The target is a winged helix-turn-helix domain-containing protein from Serratia fonticola, and the sequence used here may be just one domain of it.

Target sequence: MEYIFNDSVIFKENEGLRYKNQSHAAIKLSVLQSGLLAEIIKAQSEPIHRDVLLDRVWERNSYPPSNSSLNHNVAFLRKSLKELGINDAIIAVHRLGFKLGGGG

The binder is a nanobody, numbered sequentially along its chain.

Starting sequence: QVQLQESGGGLVQAGGSLRLSCAVSGITSSNYAVYWYRQAPGKQRELVAIIPTSILTAYADSAKGRFTISRDNTKNTVYLQMDNLKPEDTAVYYCNARDGGLSYWGQGTQVTVSS

Folding the sequences together gives this model.
Amino acid sequence: MEYIFNDSVIFKENEGLRYKNQSHAAIKLSVLQSGLLAEIIKAQSEPIHRDVLLDRVWERNSYPPSNSSLNHNVAFLRKSLKELGINDAIIAVHRLGFKLGGGG
Amino acid sequence: QVQLQESGGGLVQAGGSLRLSCAVSGITSSNYAVYWYRQAPGKQRELVAIIPTSILTAYADSAKGRFTISRDNTKNTVYLQMDNLKPEDTAVYYCNARDGGLSYWGQGTQVTVSS
Repeated sequence: MEYIFNDSVIFKENEGLRYKNQSHAAIKLSVLQSGLLAEIIKAQSEPIHRDVLLDRVWERNSYPPSNSSLNHNVAFLRKSLKELGINDAIIAVHRLGFKLGGGG
Repeated sequence: QVQLQESGGGLVQAGGSLRLSCAVSGITSSNYAVYWYRQAPGKQRELVAIIPTSILTAYADSAKGRFTISRDNTKNTVYLQMDNLKPEDTAVYYCNARDGGLSYWGQGTQVTVSS
């Protein structure tokens, strides 16, 4: 699947973030960052729990799970998307985890 | 009661365009995802495009660059604009709405692309 934010920024899991009109990545993403964004997108309008993200992204890729690492990588994704013009793409859900923004 | 109504299908020559509509009624939330699927005779149903939120769309590789999904929340309608149609796009097209873990299907609209 190819995901397009605001008809302007493309995410494809092995290709990072790029503008729709460019062939090169504007921002490259790590394995953790790509997996994290993909899991949040796959949950669509539903929040996904921190423990599920740590299991599917950290544990599956043989990284030690850590809420600190999760928070750092979410912050990187939010900043990266914002730099490309995509505001509020990832929303923190109190006492649960994260969800995709832009729901009504 | 939730209802989805597809429309806009028909017969079109290769290279032509169609716009499909999915009118959604009976969902009180404006926060629901809409999927377009298609099923050709003798094949498995396949995902074509998704609009999960107002800031994100997604396309299957067979659809990217030719199809555009969009949403008009004032009319509770999701559109699939299909350009540069090919005979292999011939299928019944279904919309599917997902809200809070519940899934709703339309009856489908036939798209036939002649060579």

The site on the target takes in the N-terminal stretch from Met1 to Asn6, the helix residue Ile41, the loops Gln44 to Glu46 and Ile86 to Ala89, and the C-terminal stretch from Lys99 to Gly104. All structures and binding outcomes here are computational estimates, and none has been measured.

Each round makes one or more substitutions in the template, meaning the best design so far. The first template is the starting nanobody, which the model cannot place on the target with confidence.

What happens when A58S adds a hydroxyl to a small side chain in CDR2?

Prediction: The substitution is expected to destabilize the complex. Neither version has a reliable pose, so no contact can account for the loss, and Ala58 stays.

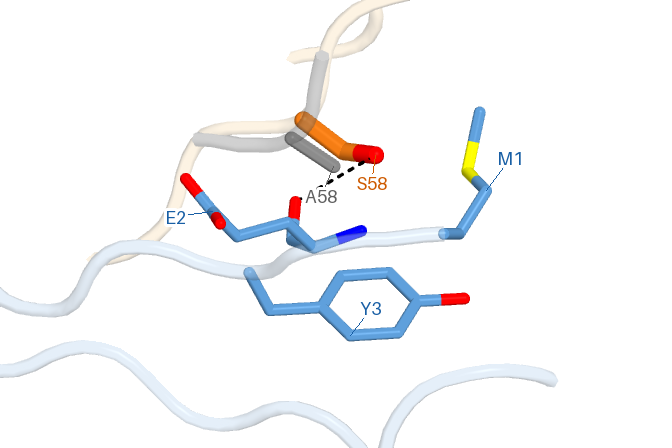
A58S near the target's Met1, Glu2 and Tyr3, with the old side chain gray, the new one orange and target residues blue. In every panel, a dashed line is a polar contact in that particular model; the text follows the consensus of the predictions, so the two can differ.

Next door in CDR2, what does T57I do?

Prediction: The modelled complex is destabilized. Isoleucine keeps threonine's branching and gives up its hydroxyl, but with both placements uncertain, the cause is unclear. The template keeps Thr57.

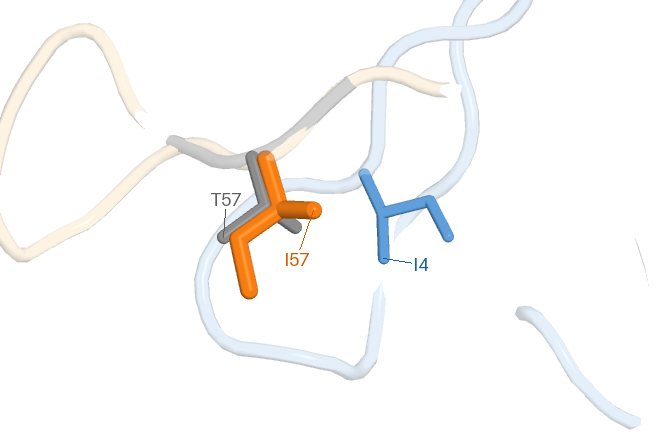
T57I beside the target's Ile4.

How does N31V/L56P/Y59F, spanning CDR1 and CDR2, compare with the template?

Prediction: Together these are computed to destabilize the complex, and they are dropped. Two polar groups disappear, and proline removes a backbone hydrogen-bond donor. There is still no trustworthy pose to show which change matters.

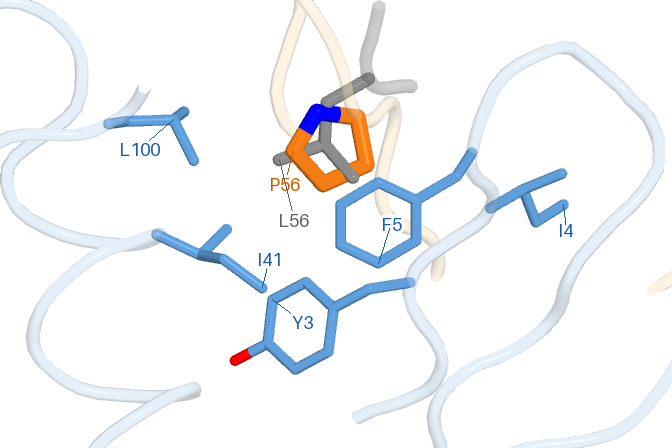
L56P with the target's Tyr3, Ile4, Phe5, Ile41 and Leu100.

What if the serine at position 58 comes with a second CDR2 change, in S54N/A58S?

Prediction: Destabilization is again the computed result, so the template stands. A58S was unfavorable alone, and a larger polar side chain at 54 does not rescue it. The binding geometry remains unresolved.

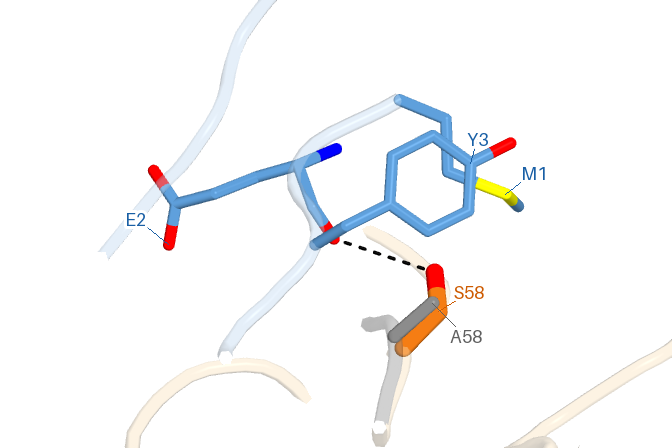
A58S alongside the target's Met1, Glu2 and Tyr3.

What comes of placing an imidazole ring and a negative charge in CDR2 with T53H/S54D?

Prediction: The pair is predicted to destabilize the complex and is set aside. Two small hydroxyl side chains are replaced at once, and without a dependable pose the effects of size and charge cannot be separated.

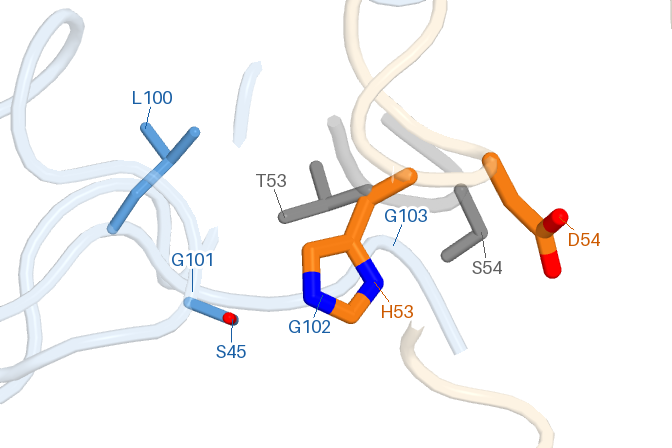
T53H/S54D near the target's Ser45 and Leu100 to Gly103.

Turning to CDR3, what is the effect of G100K?

Prediction: This substitution is predicted to stabilize the complex, and it enters the template. A confident pose now appears, with the backbone of the binder's Lys100 hydrogen-bonded to the target's Glu46. No salt bridge is seen between them. Lysine may help by making the loop less flexible than glycine does, or by bringing positive charge near an acidic residue.

The pose also shows CDR2 lying along the target's N-terminal stretch, with the binder's Leu56 against a hydrophobic patch of Tyr3, Ile4, Phe5, Ile41 and Leu100.

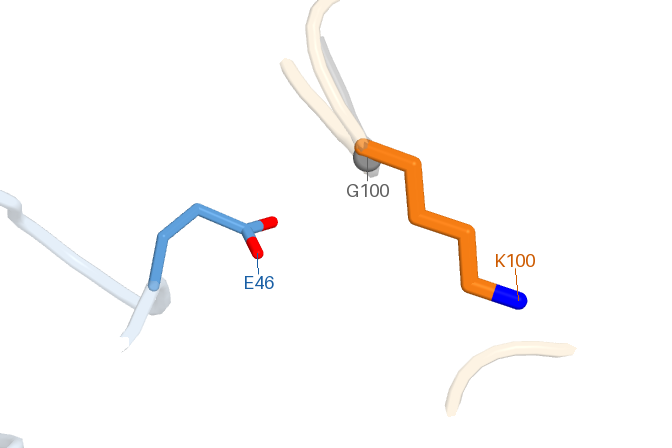
G100K next to the target's Glu46.

How does the complex respond to P52I in CDR2?

Prediction: Computed stability is essentially unchanged, and Pro52 remains. Proline rests against the target's Gln44, while isoleucine reaches Tyr3 as well. Nearby, though, the binder's Thr53 loses its hydrogen bond to the backbone of the target's Gly101, and Ile55 stops touching that glycine. The gains and losses may cancel.

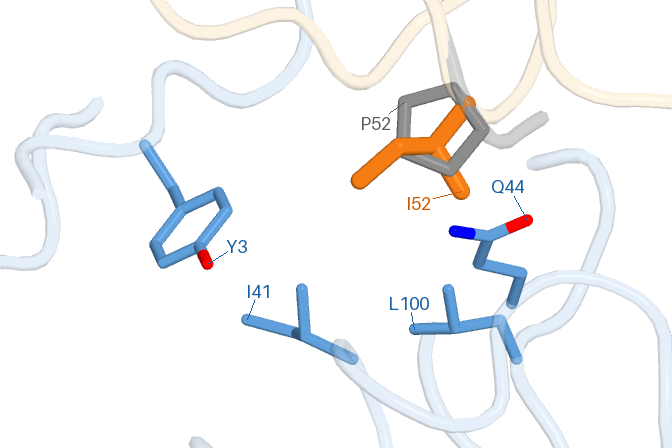
P52I among the target's Tyr3, Ile41, Gln44 and Leu100.

What follows from three CDR2 substitutions together, I55S/L56I/Y59F?

Prediction: The model finds little difference in stability, so the template is retained. The pose shifts. Ser55 gives up isoleucine's packing on the target's Ala89 and Gly101 to Gly103, but keeps the backbone pairing with Asn6 and adds another hydrogen bond to it. Ile56 touches only Phe5 and Leu100 of the target's patch, and Phe59 trades contact with Ile4 for a backbone hydrogen bond to Glu2. New polar contacts plausibly make up for the lost packing.

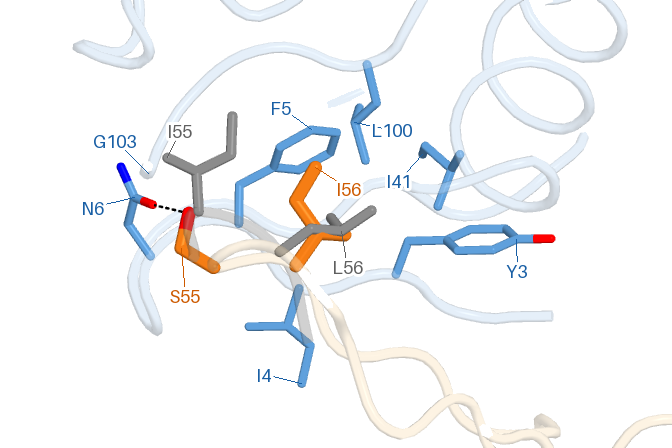
I55S/L56I with the target's Tyr3 to Asn6, Ile41, Leu100 and Gly103.

What does a negative charge in CDR1, from N31D, do?

Prediction: The complex is expected to be about as stable as before, and Asn31 is kept. Asparagine and aspartate are similar in size, and both only graze the target's Ser45 and Gly102. A side chain so loosely engaged probably has little to gain or lose from the charge.

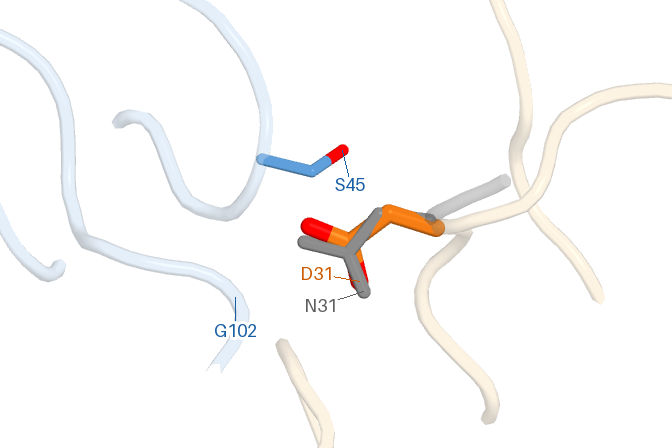
N31D near the target's Ser45 and Gly102.

Back in CDR2, how does A58K fare?

Prediction: It is predicted to destabilize the complex sharply and is discarded. The binder's Ala58 sits against the target's Met1 and Tyr3, whereas the lysine variant has no reliable pose. Since serine was also unfavorable, the likely reading is that this spot suits a small nonpolar side chain.

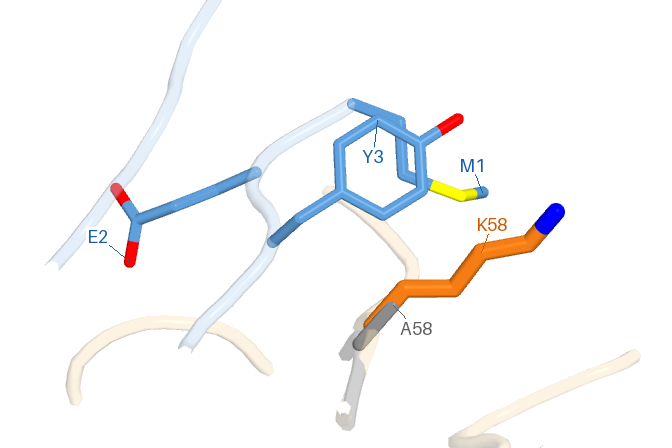
A58K by the target's Met1, Glu2 and Tyr3.

Where does N31E/I50S/P52H, in CDR1 and CDR2, leave the complex?

Prediction: Modelled stability hardly moves, and the template holds. Glu31 only brushes the target's Gly102, and Ser50 loses isoleucine's faint contacts with Met1 and Gln44. His52 swaps proline's packing on Gln44 for light touches on the target's Tyr3, Ile41, Gln44 and Leu100. The binder's Asp61 gains a salt bridge with the target's Lys12, perhaps offsetting the loss of the hydrogen bond from Thr53 to the target's Gly101.

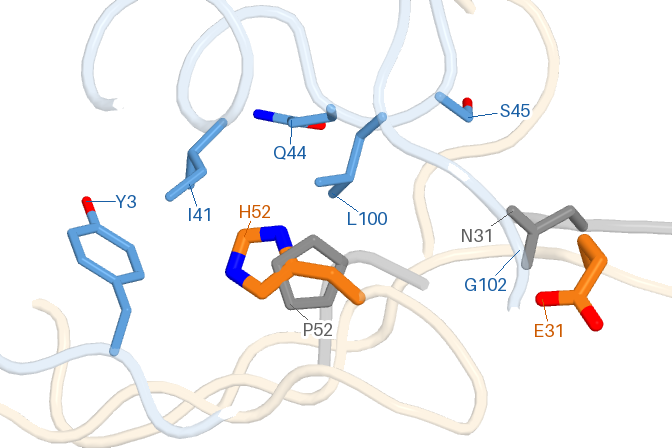
N31E/P52H with the target's Tyr3, Ile41, Gln44, Ser45, Leu100 and Gly102.

What happens when CDR2 receives I50R/I55F/L56P?

Prediction: A large destabilization is computed, and the set is rejected. The model can no longer settle on a pose. In the template, Ile55 pairs its backbone with the target's Asn6 and Leu56 covers the hydrophobic patch. Proline could distort that stretch, and it also appeared in an earlier unfavorable set, but the bulk of Phe55 or the charge of Arg50 could be responsible too.

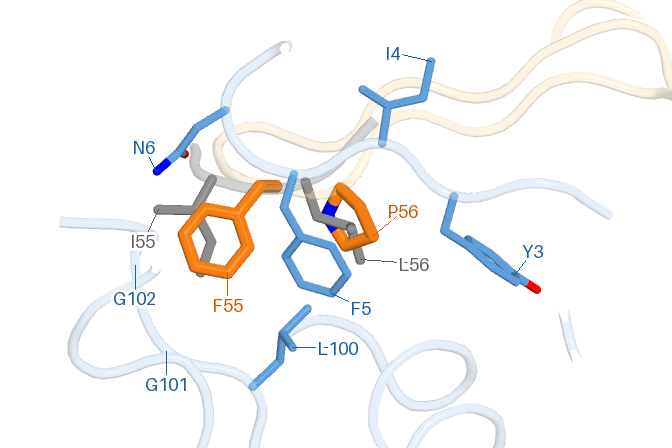
I55F/L56P beside the target's Tyr3 to Asn6 and Leu100 to Gly102.

What about Y32S/A58V, which shrinks a CDR1 side chain and enlarges one in CDR2?

Prediction: This combination is expected to destabilize the complex, so neither change is kept. The pose becomes uncertain. The binder's Tyr32 only skims the target's Ser45, while Ala58 packs against Met1 and Tyr3. Crowding by valine would fit the other results at 58, although tyrosine may be supporting its own loop.

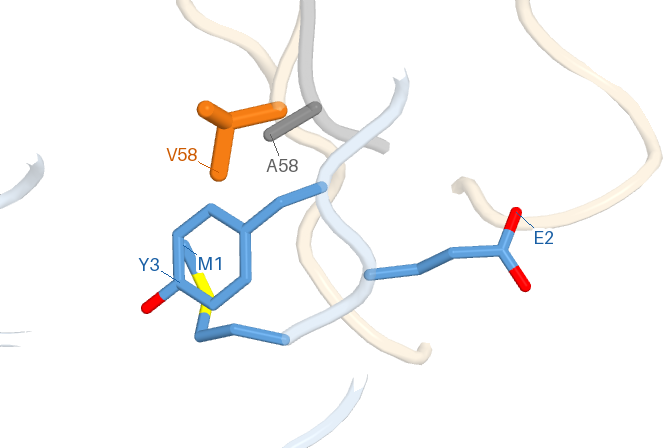
A58V against the target's Met1, Glu2 and Tyr3.

How does the template take three larger side chains in CDR1 and CDR2, N31H/A33Q/T53M?

Prediction: The modelled complex is strongly destabilized, and the template is unchanged. No convincing pose survives. The binder's Ala33 lies against the target's Gln44, where glutamine may not fit. Methionine lacks the hydroxyl of Thr53, which bonds to the target's Gly101, but other variants lose that bond at little cost, so bulk is the more plausible problem. No single substitution can be blamed.

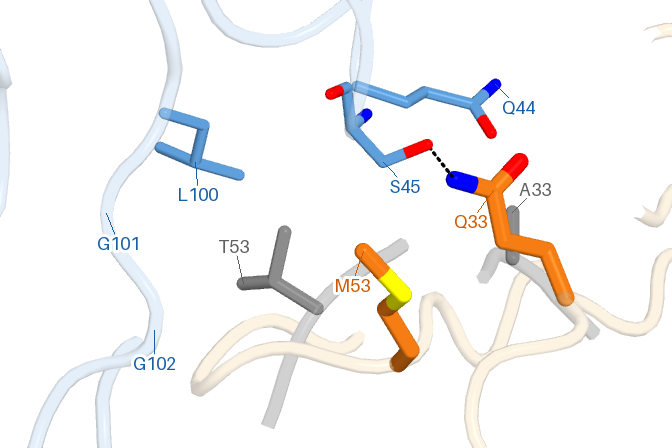
A33Q/T53M near the target's Gln44, Ser45 and Leu100 to Gly102.

What does an aromatic ring do in CDR2 with P52F?

Prediction: No appreciable change in stability is predicted, and proline stays. Phe52 extends the packing from the target's Gln44 to Tyr3 and Ile41. Meanwhile the binder's Leu56 loses contact with that same Tyr3, and Thr53 loses its bond to the target's Gly101. The ring seems to redistribute contacts without improving the overall fit.

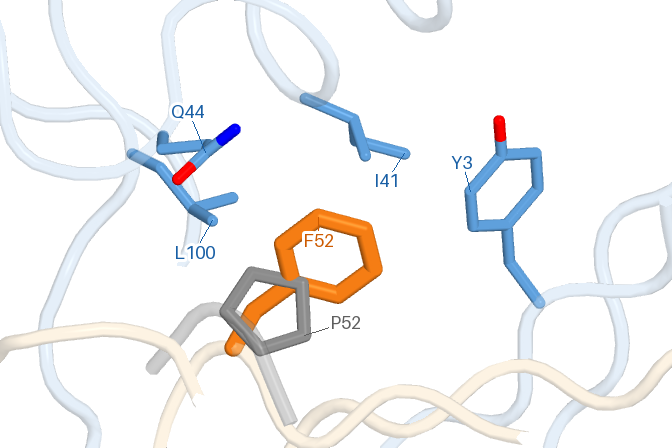
P52F among the target's Tyr3, Ile41, Gln44 and Leu100.

What results from pairing a CDR1 change with a CDR3 change in N31Y/D99H?

Prediction: The pair is predicted to stabilize the complex greatly and becomes part of the template. Where asparagine made only glancing contact, Tyr31 packs against the target's Ser45, Lys99, Gly103 and Gly104 and hydrogen-bonds to the backbone of its Leu100 and Gly103. Glycines leave the backbone exposed, which suits a flat ring bearing a hydroxyl.

In CDR3, Asp99 lay close to the target's Glu46, another negative charge. His99 touches it only lightly and presumably relieves the repulsion. Either substitution, or both, could supply the gain.

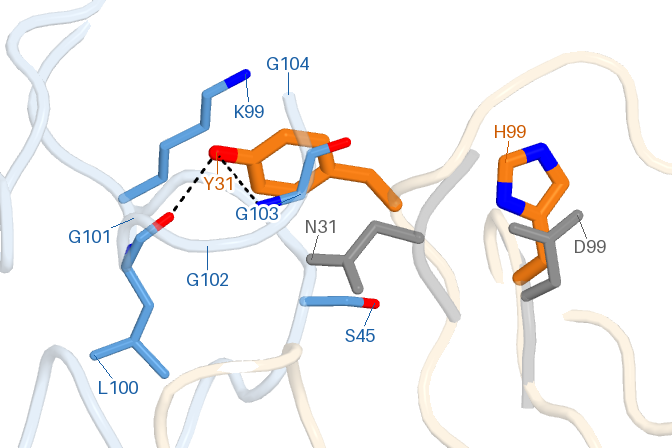
N31Y/D99H with the target's Ser45 and Lys99 to Gly104.

On this template, what is the effect of S30R/S54G/Y59S in CDR1 and CDR2?

Prediction: Severe destabilization is expected, and all three are left out. The variant cannot be placed reliably. In the template, Ser30 and Ser54 hydrogen-bond to the backbone of the target's Gly103 and Gly102, respectively, and Tyr59 packs on its Ile4. Arginine adds bulk and charge, glycine loosens the loop, and serine removes a ring that phenylalanine had preserved. Any of these might contribute.

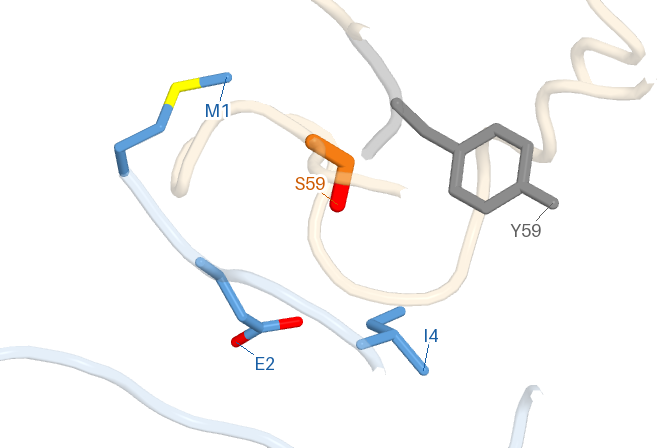
Y59S near the target's Met1, Glu2 and Ile4.

How does S30V/Y35H/P52I, again in CDR1 and CDR2, compare?

Prediction: These substitutions are computed to stabilize the complex substantially, and they are carried forward. Val30 exchanges serine's hydrogen bond to the target's Gly103 for packing on Gly102. The smaller His35 keeps tyrosine's hydrogen bond to the target's Gln44, and Ile52 extends proline's contact with Gln44 to Ser45 and Leu100. The binder's Tyr31 rearranges, losing both earlier hydrogen bonds while its backbone gains one to the target's Ser45.

P52I alone was neutral on an earlier template, so any benefit from it probably depends on the surrounding substitutions.

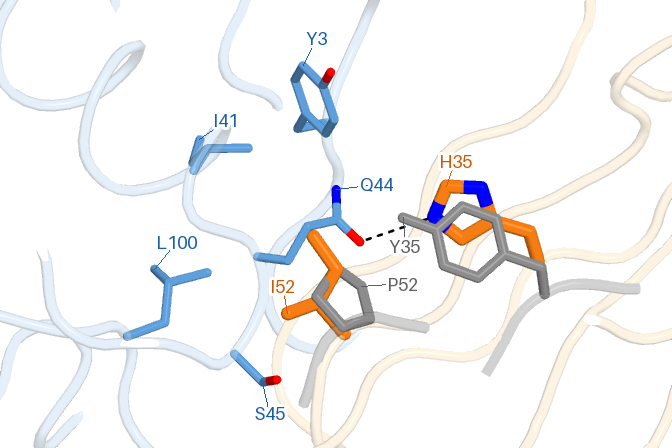
Y35H/P52I with the target's Tyr3, Ile41, Gln44, Ser45 and Leu100.

The best design overall carries S30V/N31Y/Y35H/P52I/D99H/G100K. It has a confidently modelled interface and is predicted to form a far more stable complex than the starting nanobody.

Final sequence: QVQLQESGGGLVQAGGSLRLSCAVSGITSVYYAVHWYRQAPGKQRELVAIIITSILTAYADSAKGRFTISRDNTKNTVYLQMDNLKPEDTAVYYCNARHKGLSYWGQGTQVTVSS

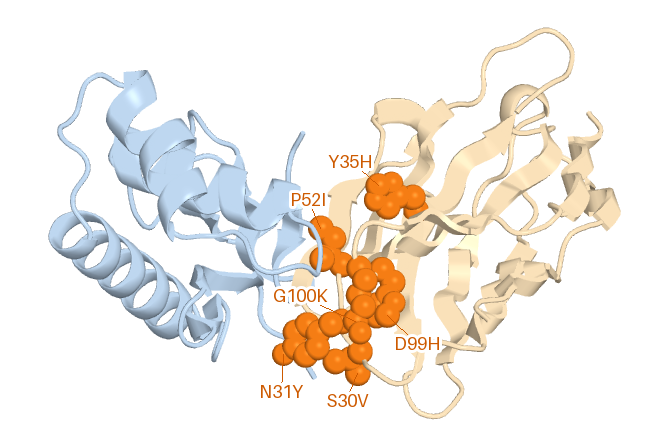
The whole final complex, with the target pale blue, the binder pale orange and side chains that differ from the start as orange spheres.

The predictions favor a CDR2 that runs along the target's N-terminal stretch, with the backbones of the binder's Ile55 and Thr57 bonded to the target's Asn6 and Ile4. This segment is best served by an aliphatic side chain at 56 on the hydrophobic patch, alanine at 58 against Met1 and Tyr3, and an aromatic ring at 59. The framework's Lys64 adds a salt bridge to the target's Glu2.

Around the target's Gln44 and Ser45, the favored binder has a small residue at 33, a hydrogen-bonding ring at 35 and isoleucine at 52. Against the target's glycine-rich tail it places Val30, Tyr31 and the small polar Thr53 and Ser54. Near the target's Glu46, it has lysine at 100 and no acid at 99.

The computed results argue against anything larger or more polar than alanine at 58. Proline at 56, bulky residues at 33 and 53, and replacing Ser54 also look risky, though these were tested only in combinations.